Scientist: The target is a peptidase A2 domain-containing protein from candidate division NC10, with this sequence: MGTFSVAVTVAHPTEPGSTARLELLVDTGATISFVPADVLANLGIEPRWAEREFETASGAVIRRRVGVASLAVDGHETITPVVFGEPGDAKVLGAVALDSLGLVVDPIARRLIPRRFLALREFLTLR

The starting design is a 69-residue minibinder: DEEFWGRPYELFAELAREAREAGDLRALEILADARMRTQDIKNRNPILDEDVQEEVRGIVEDAIEEIRR

Modelled complex:
């Protein structure tokens, strides 16, 4: 399965006046999406919880703050938790956001598709 | 198993739409926390049993109560 990035529009969850667009790597192994902290701060999004631990791909444990943001991908939008990423962190669209958007990975086409299309594809493939 | 997990996720999404329309950031934060905790339970429980289901129901009920307080 190849990796790929998607364009994501980020906004404040209740104050939709400004947005930021960035590329996030689709990573179903990440529970929570990682967005650069400066992008979130620029939108007026503040961290809302005490620091949470995350395990990086190298096995290191990092501590980051979490807040809430609006994420939009391909006309699908959700309100979801986001990690305030530090420089050097991966920028990822994670499992919670993907579930809330109703999107899944199409590993053949290397893109996101609506979840219900996955069930249809599996049906057609089995015959 | 996927049918069970869809129920709390759909409820969280519905409540989040209502909270967003109301401009209720506090409710959105409570729902986001509940969603993260539910995902953590799913991640560490590859097999769905009655104890897991009860824990998730507790998270959902607690979130609804907190929003209404």
């Amino acid at each position: 399965m190849g990796t790929f990035s998607v364009a994501v529009t980020v906004a404040h969850p209740t104050e939709p006046g400004s947005t930021a667009r960035l590329e996030l790597l689709v990573d179903t192994g990440a529970t929570i999406s990682f967005v650069p902290a400066d992008v979130l701060a620029n939108l007026g999004i503040e961290p809302r919880w005490a620091e949470r631990e995350f395990e990086t791909a190298s096995g290191a444990v990092i501590r980051r703050r979490v807040g809430v943001a609006s994420l939009a991908v391909d006309g699908h939008e959700t309100i979801t938790p986001v990690v305030f990423g530090e420089p050097g962190d991966a920028k990822v669209l994670g499992a919670v956001a993907l579930d809330s958007l109703g999107l899944v990975v199409d590993p053949i086409a290397r893109r996101l598709i609506p979840r219900r299309f996955l069930a249809l594809r599996e049906f057609l493939t089995l015959r | 198993d996927e049918e069970f997990w869809g129920r709390p996720y759909e409820l969280f999404a519905e409540l989040a739409r209502e909270a967003r329309e109301a401009g209720d950031l506090r409710a959105l934060e409570i729902l986001a926390d509940a969603r993260m905790r539910t995902q953590d339970i799913k991640n560490r429980n590859p097999i769905l049993d009655e104890d897991v289901q009860e824990e998730v129901r507790g998270i959902v009920e607690d979130a609804i109560e907190e929003i209404r307080r």

How does it sit?

Colleague: Mostly along its second helix. Binder L28, A32 and M36 cover a hydrophobic patch formed by target I32, W49, V66, I79 and P81, while binder Q39 and N43 meet target T31. Around them, binder R20, E29, R35 and D40 form salt bridges with target E77, R48, D99 and R52, respectively. None of these binders has been made or assayed, so every structure and outcome is a prediction.

Scientist: What happens with R20G/R35M?

Colleague: The pair comes out ahead in the prediction and becomes the incumbent. In helix 1, G20 gives up the salt bridge to target E77 and only grazes target P13, T14 and I79. In helix 2, M35 stays against target V96 but loses the bridge to D99, which binder K42 picks up. Methionine plausibly suits that nonpolar valine, though this variant cannot divide the credit between the substitutions.

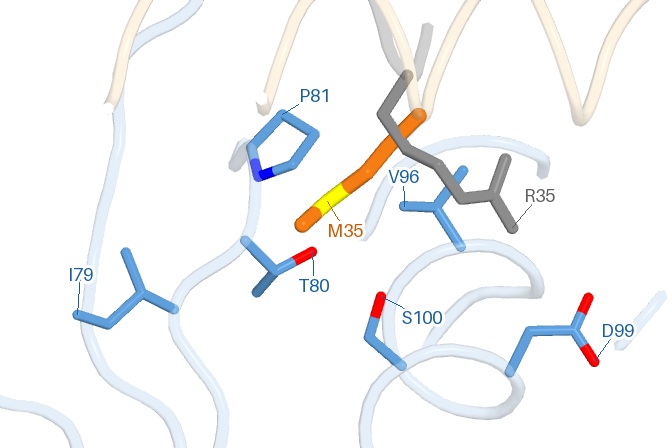
R35M near target V96, D99 and S100, with the old side chain gray, the new one orange and target residues blue. Throughout, dashed lines are the polar contacts of just the one model drawn; some don't hold up in repeat predictions, and the text doesn't count them.

Scientist: And L28F, in helix 2?

Colleague: It scores far below the incumbent. Leucine nestles against target P13 and I79, whereas the phenylalanine variant cannot be placed reliably on the target. The ring may be too bulky, but there are no trustworthy new contacts to judge from.

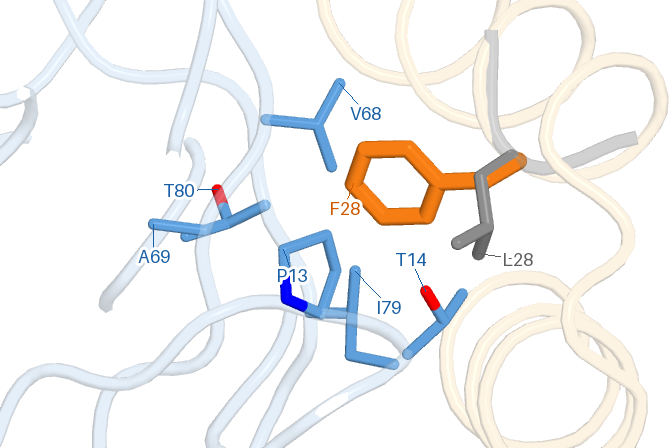
L28F laid onto the earlier design's pose, near target P13, V68 and I79.

Scientist: What about A16T, in helix 1?

Colleague: Predicted binding is essentially unchanged, so alanine stays. Threonine rests against target I79, which alanine only brushes, and binder M35 gains contact with target T80 and P81. The extra contact brings no evident benefit.

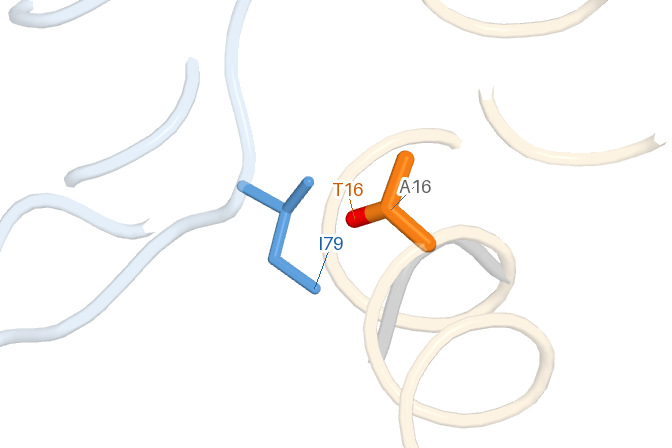
A16T beside target I79.

Scientist: How does L25M fare?

Colleague: Predicted affinity rises, and M25 is carried forward. Near the start of helix 2, leucine touches target T14, while methionine also reaches P13 and R48. Its longer, flexible chain probably fits better across these target loops.

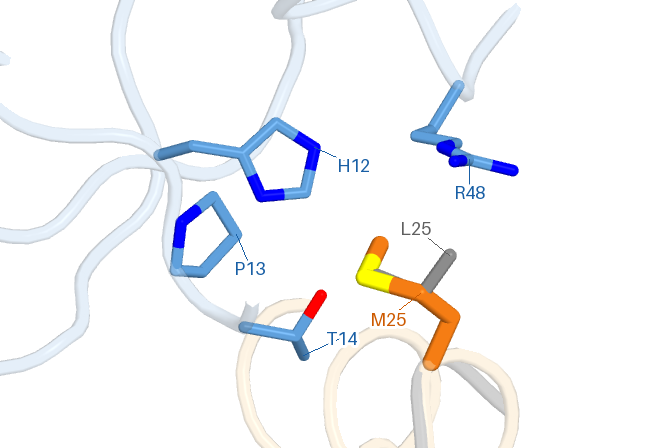
L25M with target P13, T14 and R48.

Scientist: What does the charge reversal E54R do?

Colleague: It scores about level with the incumbent and is not kept. Neither side chain at this helix 3 position makes lasting contact with the target, which is probably why the charge matters little.

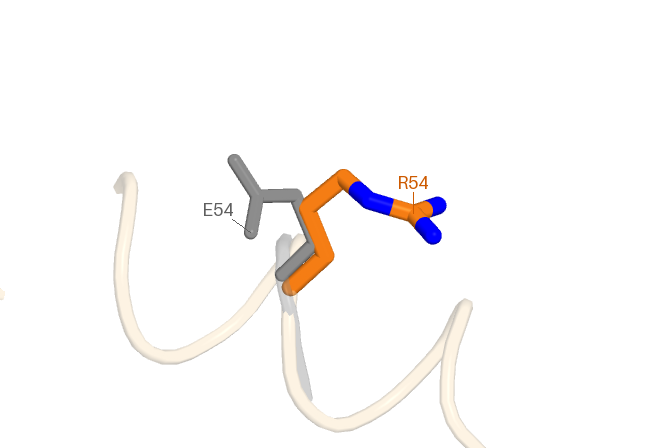
E54R, with no target residue close enough to be drawn.

Scientist: And Y9F, in helix 1?

Colleague: That variant is superior by the score and becomes the incumbent. Both rings lie against target D99, so the contacts do not explain the gain. One possibility is that the tyrosine hydroxyl is partly shielded from water without finding a good partner.

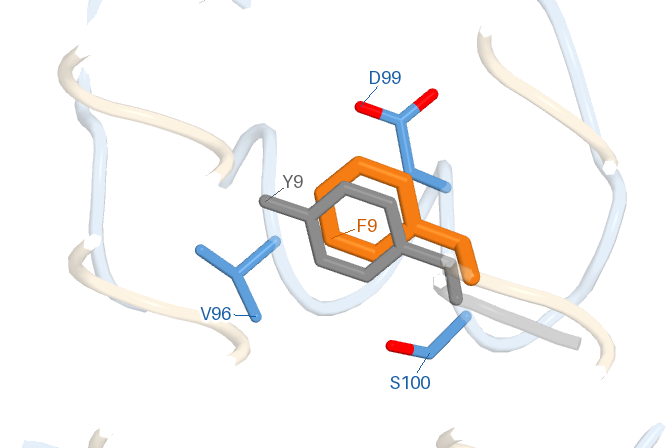
Y9F near target V96, D99 and S100.

Scientist: What comes of G20Y?

Colleague: Predicted affinity falls sharply, and glycine stays. Tyrosine presses against target P13, T14 and I79, which glycine hardly reaches, and binder A16 and M25 gain contacts with target I79 and V68, respectively. I suspect that fitting a large ring beside the target loop costs more than those contacts return.

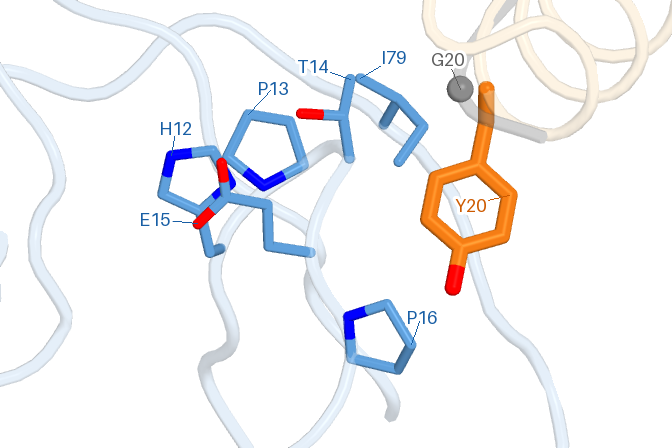
G20Y beside target P13, T14 and I79.

Scientist: How about K42R, in helix 2?

Colleague: The prediction hardly moves, so lysine is retained. Either residue forms the salt bridge with target D99, suggesting that the positive groups are interchangeable here. Binder M36 also picks up target V66, to no apparent advantage.

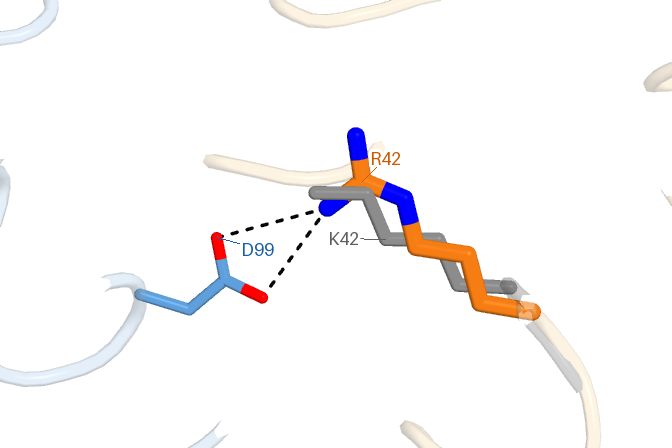
K42R beside target D99.

Scientist: What does L28V give?

Colleague: It roughly ties with the incumbent by the score and is not adopted. Valine trades leucine's contacts with target P13 and I79 for V68. Meanwhile binder A16, A32 and D33 gain contacts with target I79, V68 and W49, respectively, which may offset the shorter side chain.

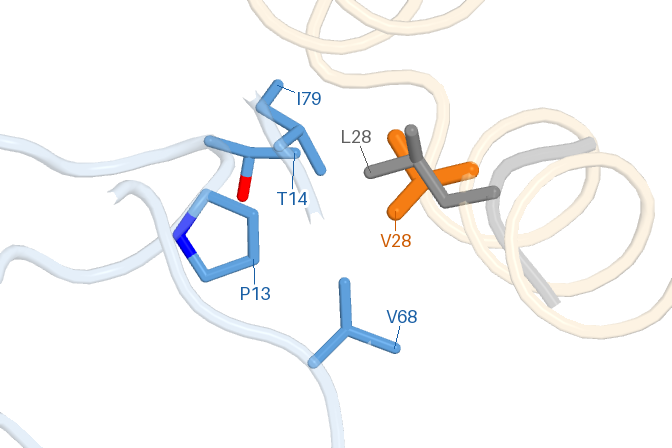
L28V among target P13, T14, V68 and I79.

Scientist: And M25L/M35Q together?

Colleague: Predicted binding is about the same, and both methionines stay. L25 keeps target T14 but loses P13 and R48. Q35 preserves the contact with target V96 and adds hydrogen bonds to T80, S100 and the backbone of I79. Since leucine is the poorer choice at 25 in the earlier comparison, glutamine may be compensating, but its effect is not isolated.

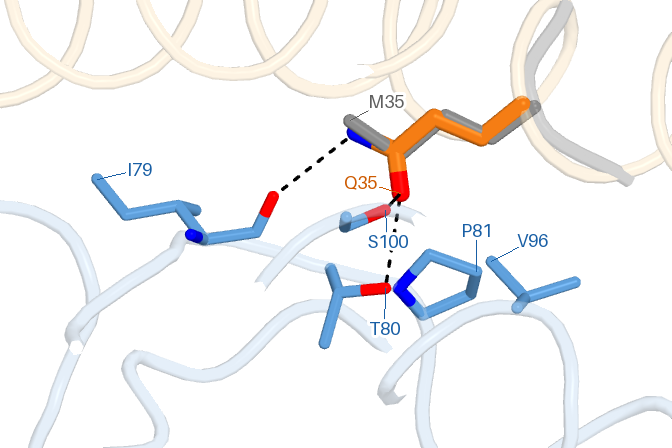
M35Q with target I79, T80, V96 and S100.

Scientist: What about M35R by itself?

Colleague: It comes out far behind in the prediction. Arginine hydrogen-bonds to target T78, S100 and the I79 backbone, but leaves V96, and binder L28 loses target P13. The starting design's bridge from this position to target D99 does not return. The likely cost is a partly buried charge with only neutral partners. This also suggests that R35M contributes to the gain from R20G/R35M.

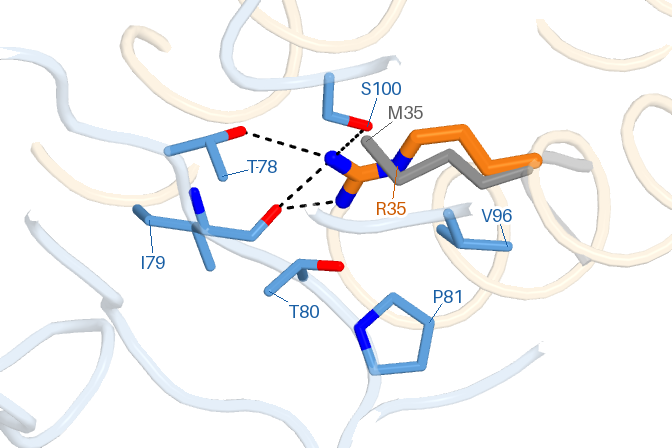
M35R with target T78, I79, V96 and S100.

Scientist: And M35F?

Colleague: Predicted binding is greatly reduced, so methionine remains. Phenylalanine still meets target V96 and also touches S100, so hydrophobic contact alone seems insufficient. The site may need a slim, flexible, uncharged side chain, a description that fits methionine and glutamine.

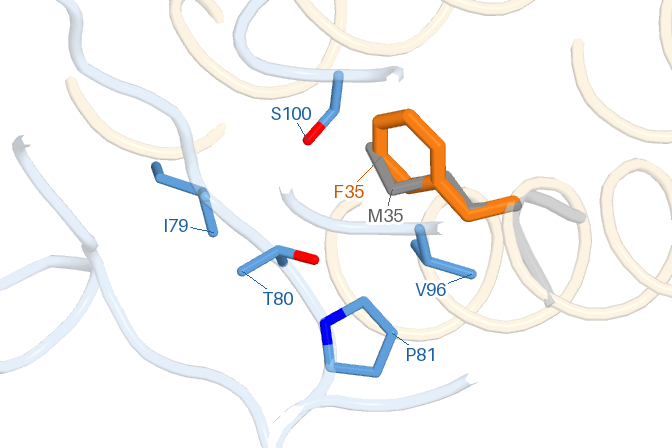
M35F near target P81, V96 and S100.

Scientist: How does E3S/K42R compare?

Colleague: It scores on a par with the incumbent, and neither substitution is kept. Binder position 3, in helix 1, has no persistent target contact as glutamate or serine. R42 maintains the bridge to target D99, and binder M36 gains target V66, just as with K42R alone. E3S therefore appears neutral too.

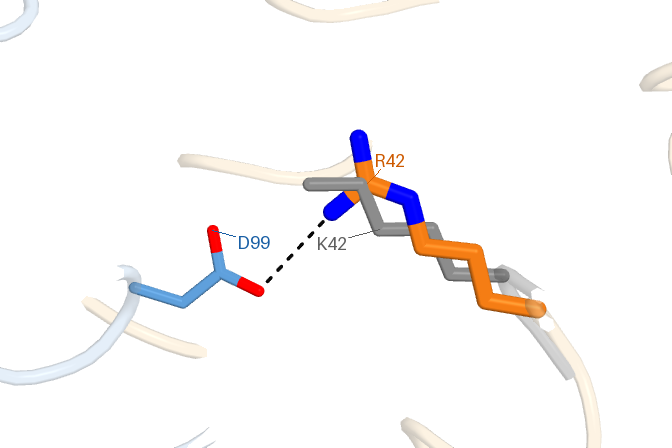
K42R from the E3S/K42R variant, beside target D99.

Scientist: What does L28F do now that M25 and F9 are present?

Colleague: It is again far inferior by the score. This time there is a pose to read, in which phenylalanine keeps leucine's contacts with target P13 and I79 and adds T14. No lost contact explains the drop, but with valine tolerated and the ring disfavored in both backgrounds, a size limit seems likely.

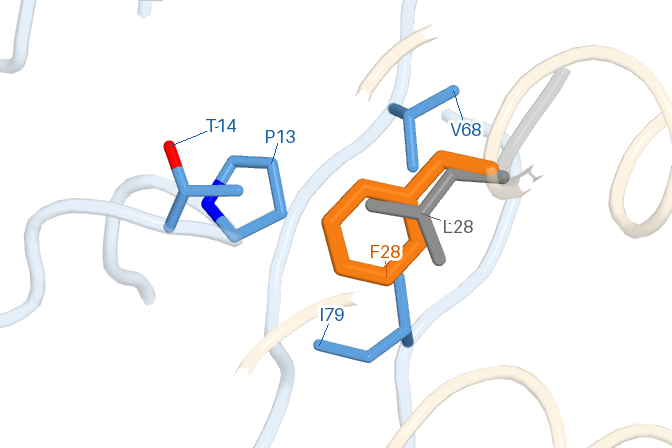
L28F among target P13, T14, V68 and I79.

Scientist: What about F9N?

Colleague: Predicted affinity falls, and phenylalanine stays. Asparagine remains against target D99 and adds a hydrogen bond to it. Elsewhere, binder E2 loses its salt bridge with target R115, though it also escapes the like charge of D99. Since phenylalanine outscores both tyrosine and asparagine, this position appears to prefer a nonpolar ring despite its acidic neighbor.

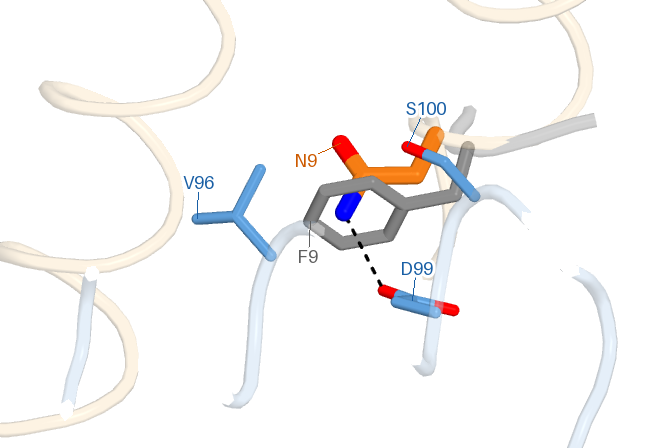
F9N near target V96, D99 and S100.

Scientist: And A16H?

Colleague: It scores well below the incumbent, a large loss. Where alanine just skims target I79, histidine leans on it and hydrogen-bonds to its backbone. Binder M35 gains target T80 and P81, as it does with the neutral A16T, so that shift is unlikely to be the cause. More plausibly, the larger polar ring is costly to accommodate.

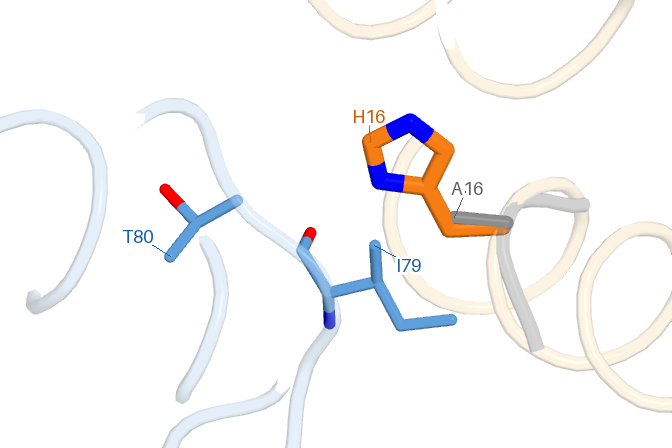
A16H beside target I79 and T80.

Scientist: What happens with A32P/K42H, both in helix 2?

Colleague: Predicted binding is little changed, and the incumbent stands. Proline keeps alanine's contacts with target W49 and P81 and adds V68, while histidine loses the bridge to target D99. Binder E2 also moves away from target D99 and R115, and binder M25 from target P13. Proline usually strains a helix, so the tolerance is notable, but opposing effects could be cancelling.

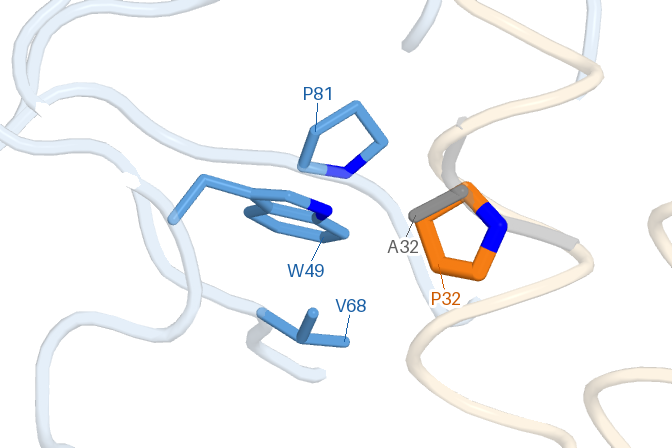
A32P with target W49, V68 and P81.

Scientist: Which design is best overall?

Colleague: The one carrying Y9F/R20G/L25M/R35M. It scores far above the starting design, and its interface is predicted with confidence. Its sequence is: DEEFWGRPFELFAELAREAGEAGDMRALEILADAMMRTQDIKNRNPILDEDVQEEVRGIVEDAIEEIRR

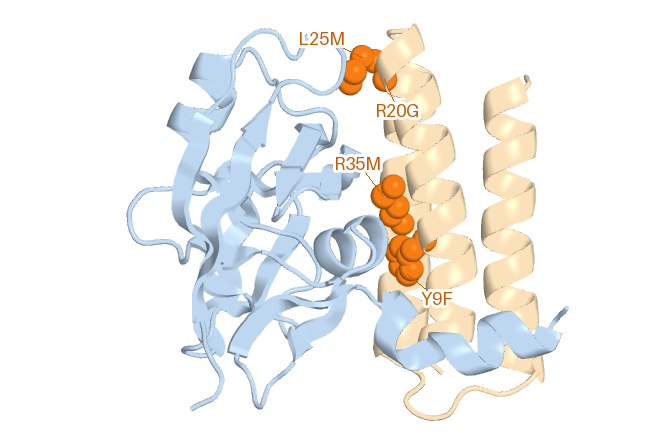
The final complex, with the target pale blue, the binder pale orange and side chains that differ from the start as orange spheres.

Scientist: So what does this target want from a binder?

Colleague: The predictions favor a helix that lays modestly sized nonpolar side chains across the target's hydrophobic surface. Binder L28, A32 and M36 cover target P13, I32, W49, I79 and P81. Around them, binder E29, K42 and E10 pair with target R48, D99 and R115, respectively, and binder Q39 and N43 meet target T31, although no variant shows these polar contacts to be essential.

They also favor methionine at binder position 25 to reach across the target loops, phenylalanine at 9, and a flexible, uncharged side chain at 35 against target V96, meaning methionine or possibly glutamine. Position 28 accepts leucine or valine, 16 alanine or threonine, and 42 lysine or arginine. Substitutions at 3 and 54, which lack steady target contacts, make little difference.

They disfavor the rings tried at binder positions 16, 20, 28 and 35, arginine at 35, and asparagine at 9. Each can add contacts or hydrogen bonds while predicted affinity falls, so on this surface a side chain's size and polarity appear to matter more than how much it touches.